# Designing a minibinder against a Streptomyces carrier domain-containing protein

The binder covers a mostly helical surface on a carrier domain-containing protein from Streptomyces. This surface is rich in aspartate and glutamate, with an exposed arginine and several hydrophobic side chains among them.

Target sequence, possibly one domain of the protein: MNAPDSPDVLIRSAAASIAGRLAGEKGPVEALRSVVHMVDNDEAELAVDDLVRVIEFFGIRIRRTEHDQIVAAAAQLDALDSLTEVGVDRFIDD

Starting binder, 63 residues: MEVYSDEFAEYARYELPKLIAELNGEPFEEVAEAVDRSELTVDEILELIRELLREYRRRRRAA

This is the structural model for those sequences.
Amino acid sequence: MNAPDSPDVLIRSAAASIAGRLAGEKGPVEALRSVVHMVDNDEAELAVDDLVRVIEFFGIRIRRTEHDQIVAAAAQLDALDSLTEVGVDRFIDD
Amino acid sequence: MEVYSDEFAEYARYELPKLIAELNGEPFEEVAEAVDRSELTVDEILELIRELLREYRRRRRAA
Repeated sequence: MNAPDSPDVLIRSAAASIAGRLAGEKGPVEALRSVVHMVDNDEAELAVDDLVRVIEFFGIRIRRTEHDQIVAAAAQLDALDSLTEVGVDRFIDD
Repeated sequence: MEVYSDEFAEYARYELPKLIAELNGEPFEEVAEAVDRSELTVDEILELIRELLREYRRRRRAA
């Protein structure tokens, strides 16, 4: 059994994957960098809260894999309520 | 000092009053007006957002 990825790894991976599709959209990319900055400063729990708000504000479409990474990070950080309040699953683009 | 895009600045100026309104139970429009009049820089707004996210999480953990 493999150890689960840390919240830091999960958040960085999701943010990088999302940002890769948003090349040329400065605002959303800057916001995702701000999220990663929080992770880099050992504030992953705040980063999750900010990430879901960024997704909502910019209407960012996310893949199910990215959504699952965010959920897994939030579960480890006891931040799942932020996801449900935003309704982040609304932004999954199957 | 980074120069922020108009779109990111717009996010910051939206998110700060949204968090204040949420935490204090105040109407968003009144708080947004006050934030607009405050003449805060984007950097100042971002720091306040981080402080409010810390408070938001503190209240949820205390519940």

All structures and binding effects here are computed estimates that await experimental confirmation.

On the binder's first helix, Phe8 rests against target Glu30 and Ala31, while Tyr11 lies against target Val54, Phe57 and Phe58 and hydrogen-bonds to target Asp50. The binder's arginine-rich third helix runs past target Met38, Leu46 and several acidic residues.

1. Once R57K and R60F are introduced, the binder is predicted to bind more weakly than the starting design, which is kept. Binder Lys57 touches target Glu45 and Leu46 but lacks the arginine's hydrogen bond to the backbone of target Leu77. Binder Phe60 gives up salt bridges to target Asp81 and Glu85 and finds no lasting partner. Either loss could matter.

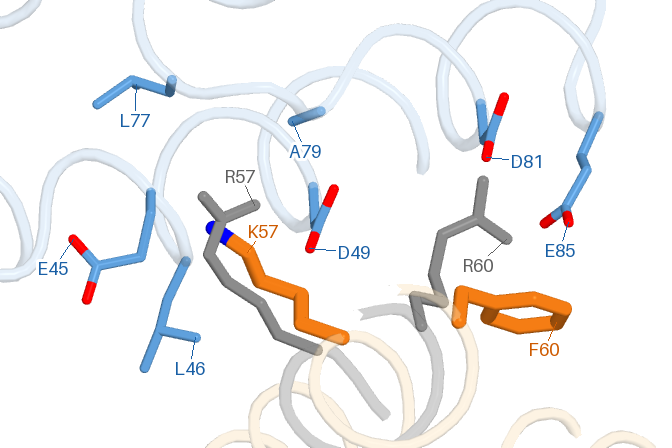
R57K and R60F near target Glu45, Leu77, Asp81 and Glu85, with old side chains gray, new ones orange and target residues blue. Each close-up shows one of several predicted models, with close polar atoms joined by dashes; some don't hold up in repeat predictions, and the text doesn't count them.

2. The changes are Y14H and E15Q, and the computed verdict is stabilizing for binding. Binder His14 still meets target Phe57, and Gln15 stays against target Arg53, though without a salt bridge. Elsewhere, binder Arg57 gains a salt bridge to target Asp49, which may help, but the local contacts do not explain the gain. Both changes are carried forward.

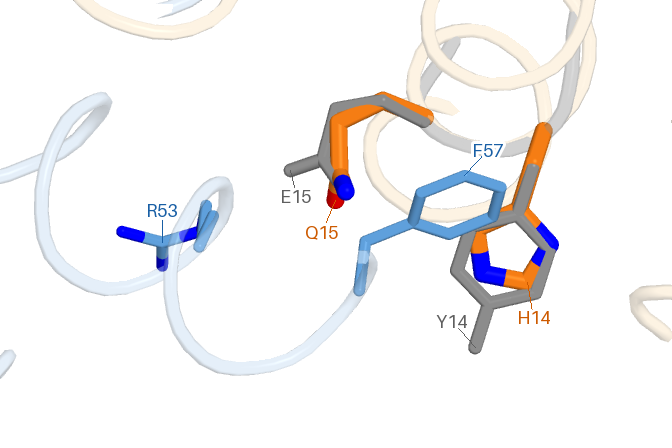
Y14H and E15Q beside target Arg53 and Phe57.

3. Against the best design so far, H14L, L19D and R61M are predicted to leave a far poorer binder. Binder Leu14 keeps contact with target Phe57, and Asp19 gains a salt bridge to target Arg53. However, binder Met61 loses the arginine's links to target Glu45 and Leu77, and two other salt bridges disappear. These losses may outweigh the new pair, and the mutant is dropped.

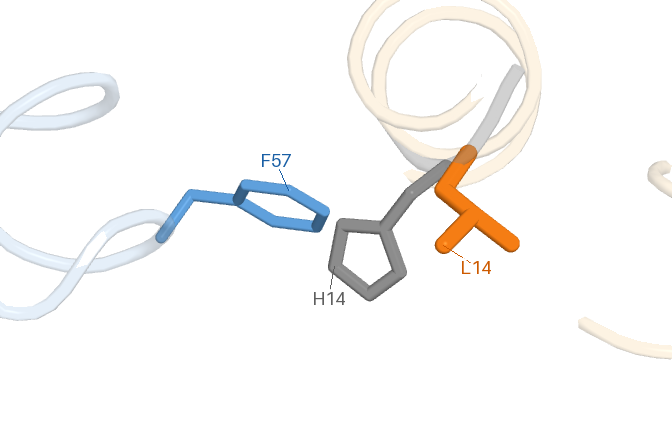
H14L beside target Phe57.

4. Relative to the best design so far, E7L and R57N make a poorer binder in the model and are discarded. Binder position 7 only grazes the target with either side chain. Binder Asn57 hydrogen-bonds to target Asp49, whereas arginine forms salt bridges with both Asp49 and Asp81. A short, neutral amide probably serves this acidic patch less well.

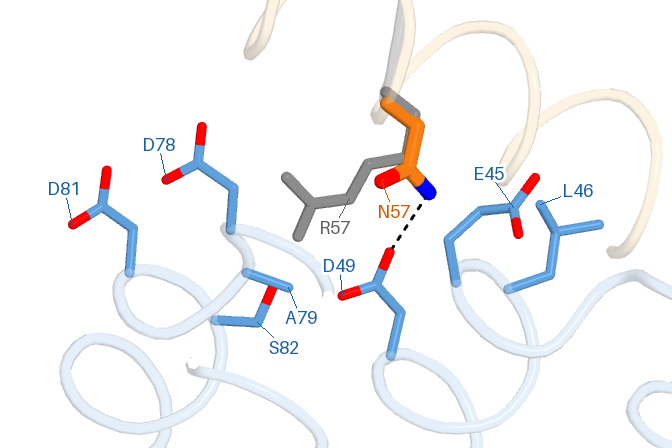
R57N among target Glu45, Asp49, Asp81 and Ser82.

5. Modelling places K18A, E26L and R60K above the best design so far, and all three are kept. Binder Ala18 loses a salt bridge to target Glu56, and position 26 has no lasting contact before or after. Binder Lys60 keeps the salt bridge to target Glu85 but not that to Asp81. The contacts leave this improvement unexplained.

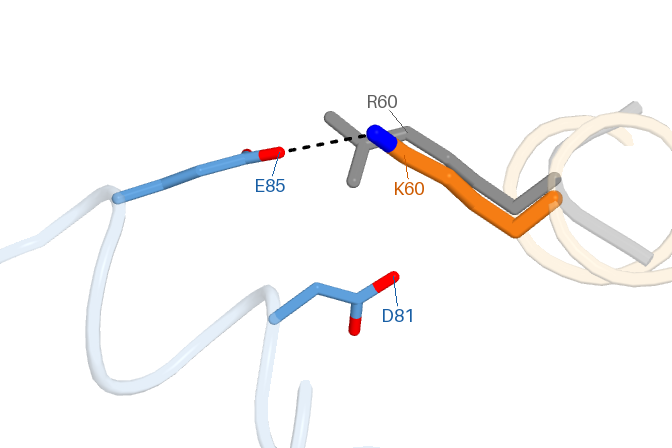
R60K beside target Asp81 and Glu85.

6. Under M1G and I45M, predicted affinity goes up, and both changes are carried forward. Neither binder position engages the target in either form. Binder Leu53 gains contact with target Arg53 while binder Glu10 leaves target Phe57, so the effect may be indirect.

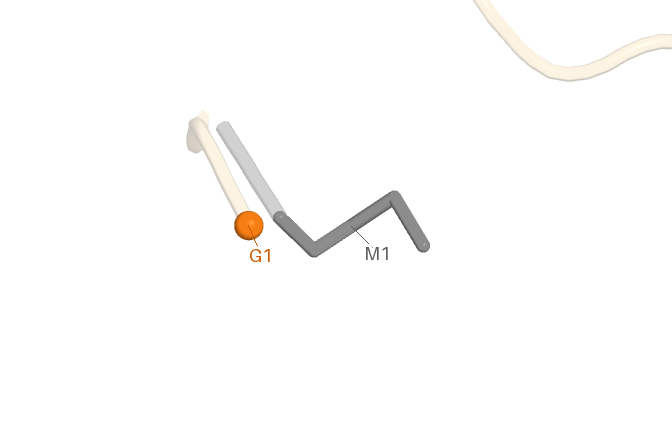
M1G, with no target residue near enough to draw.

7. Once Y11M, R57W and R61I are introduced, predicted binding becomes far weaker, and the mutant is set aside. It cannot be placed reliably on the target, so its contacts are unknown. The changes remove the binder hydroxyl that bonds to target Asp50 and two positive charges facing an acidic region, any of which could contribute.

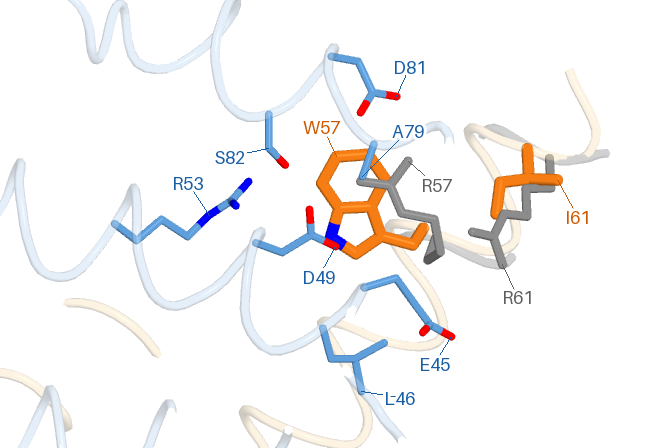
R57W and R61I laid onto the earlier design's pose, near target Glu45, Asp49 and Asp81.

8. For L53M with R57I, the computed verdict is strongly destabilizing for binding, and neither is kept. Binder Met53 trades contact with target Arg53 for Met38, Leu46 and Asp49. Binder Ile57 leans on target Glu45 and Leu46 but cannot form the salt bridges to Asp49 and Asp81, plausibly the greater cost.

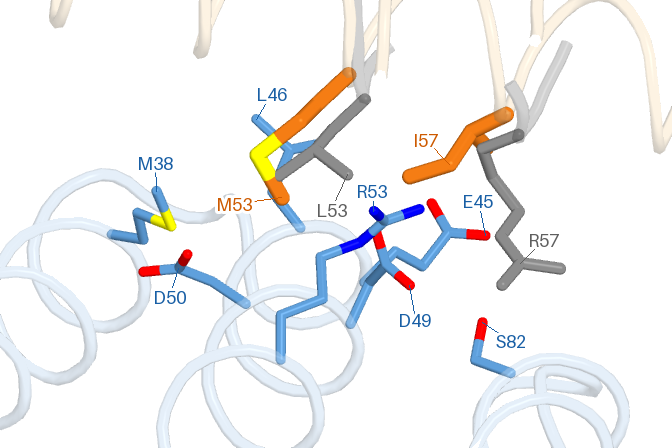
L53M and R57I among target Met38, Glu45, Leu46, Asp49 and Asp50.

9. Against the best design so far, L53E and R57Y are expected to give a much poorer binder. Binder Glu53 puts a negative charge beside target Asp50, where leucine offers a nonpolar contact. Binder Tyr57 touches target Glu45 and Leu46 but forfeits both salt bridges. Repulsion probably compounds lost attraction, and the pair is dropped.

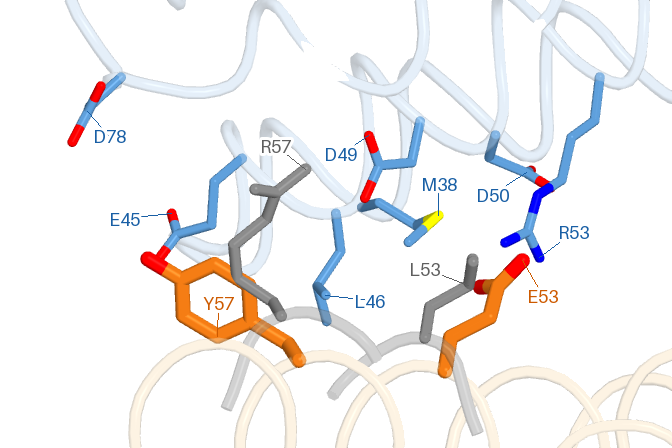
L53E and R57Y near target Glu45, Leu46, Asp49 and Asp50.

10. Relative to the best design so far, F8D and H14Y make a far poorer predicted binder and are discarded. No dependable bound arrangement emerges. Since the starting binder accommodates Tyr14 against target Phe57, suspicion falls on binder Asp8, which replaces a ring lying on target Glu30, Ala31 and Ser34 with a charge that Glu30 could repel.

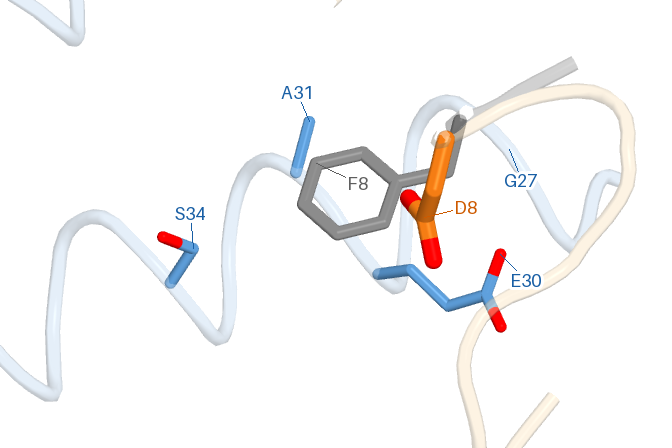
F8D laid onto the earlier design's pose, near target Gly27, Glu30, Ala31 and Ser34.

11. Modelling places F8Q with Y11M far below the best design so far, which stands. Again the binder's placement is uncertain. Both replacements are neutral, which suggests that losing the two rings and the hydrogen bond to target Asp50 is costly even without added repulsion.

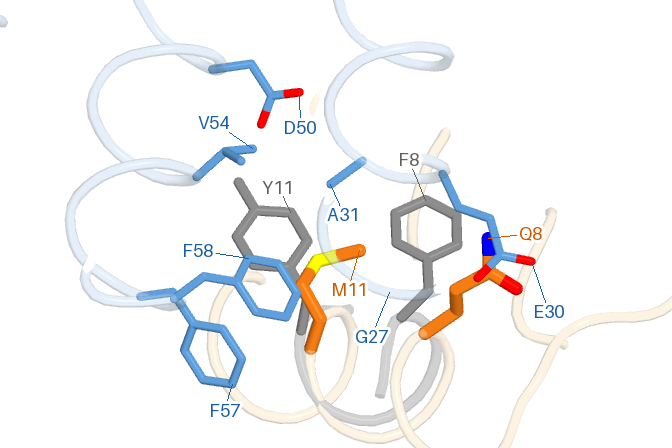
F8Q and Y11M laid onto the earlier design's pose, near target Glu30, Asp50, Val54, Phe57 and Phe58.

12. Under H14Y and Y56R, computed affinity holds about steady, and neither is adopted. Binder Tyr14 keeps the contact with target Phe57. Binder Arg56 exchanges hydrogen bonds to target Ser82 and Glu85 for a salt bridge to Glu85, but also approaches target Arg53. Attraction and repulsion may roughly cancel.

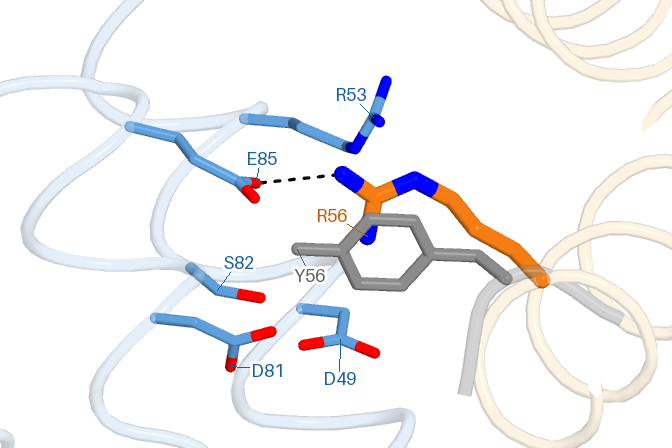
Y56R among target Asp49, Arg53, Ser82 and Glu85.

13. Once Q15K, L19F and E22W are introduced, the binder is predicted to be much weaker, and the mutant is dropped. Binder Lys15 leaves target Arg53 for a salt bridge to Asp50, while the two new aromatic side chains only brush the target. Binder Arg50 loses contact with target Met38, and binder Leu53 with target Asp50 and Arg53, suggesting that the third helix sits less well.

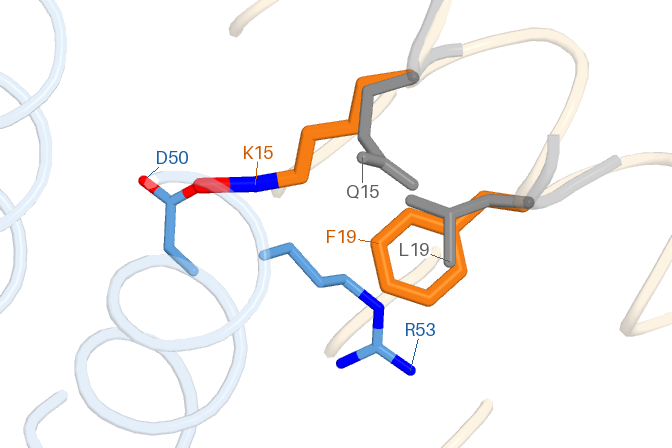
Q15K and L19F beside target Asp50 and Arg53.

14. For E7S with L53R, the predicted effect is destabilizing for binding, so neither is kept. Binder Ser7 gains a hydrogen bond to the backbone of target Gly27. The binder's new arginine pairs with target Asp50 but lies close to the target's own Arg53, and binder Tyr56 loses contact with target Asp49 and Ser82. These costs may exceed the gains.

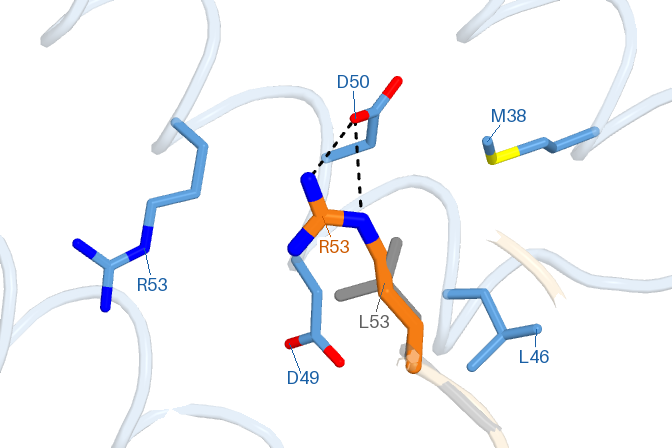
Binder change L53R near target Asp49, Asp50 and Arg53.

15. Against the best design so far, E7M and H14Y are predicted to leave binding essentially unchanged and are not adopted. Binder Met7 settles against target Phe58, which the glutamate only skims, and Tyr14 meets target Phe57 as histidine does. The added hydrophobic contact appears to count for little.

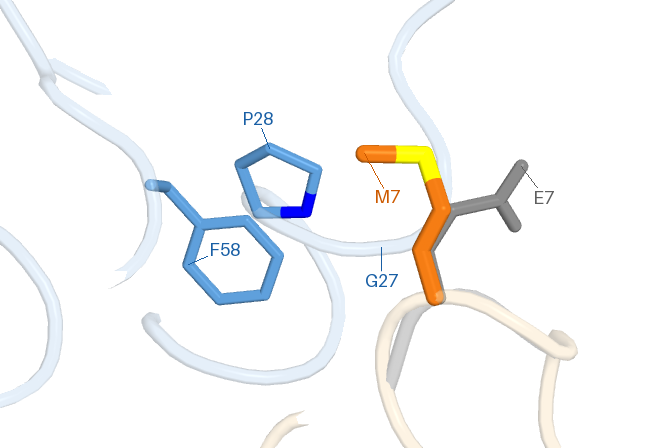
E7M near target Gly27, Pro28 and Phe58.

16. Relative to the best design so far, E7N and L53Y make a roughly equivalent binder in the model and are not kept. Binder Asn7 remains peripheral. Binder Tyr53 retains leucine's partners, adds target Met38, Leu46 and Asp49, and hydrogen-bonds to target Asp50, while binder Tyr56 loses its bond to target Ser82. There seems to be room for a ring, but no clear reward.

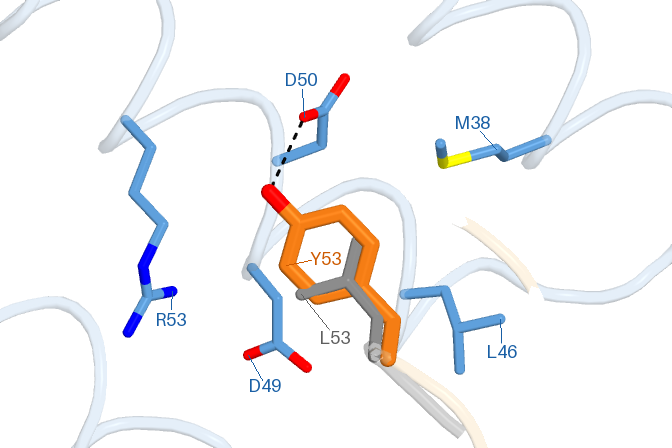
L53Y among target Met38, Leu46, Asp49, Asp50 and Arg53.

The best design overall is mutant 6, which carries M1G, Y14H, E15Q, K18A, E26L, I45M and R60K. It is predicted to bind far better than the starting design, and its interface is modelled with confidence.

Final sequence: GEVYSDEFAEYARHQLPALIAELNGLPFEEVAEAVDRSELTVDEMLELIRELLREYRRRKRAA

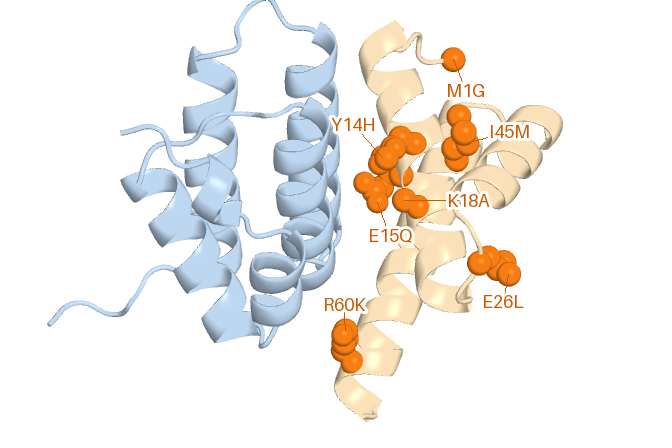
The final complex, with the target pale blue, the binder pale orange and side chains that differ from the start as orange spheres.

On the binder's first helix, the predictions favor Phe8 against target Glu30, Ala31 and Ser34, and Tyr11 with its ring on target Val54, Phe57 and Phe58 and its hydroxyl at Asp50. Histidine or tyrosine appears to serve at binder position 14, alongside a neutral Gln15.

On the third helix, they favor binder Arg57, whose long, charged side chain reaches target Asp49 and Asp81. Binder position 53 seems to suit uncharged leucine or tyrosine, since it faces both target Asp50 and target Arg53. Binder Arg50, Arg54, Tyr56, Lys60 and Arg61 complete this contact surface.

The predictions argue against removing the rings at binder positions 8 and 11, replacing Arg57 or Arg61, or placing either charge at position 53. Because every mutant combines changes, these preferences remain inferences, and an extra salt bridge is no guarantee of better predicted binding.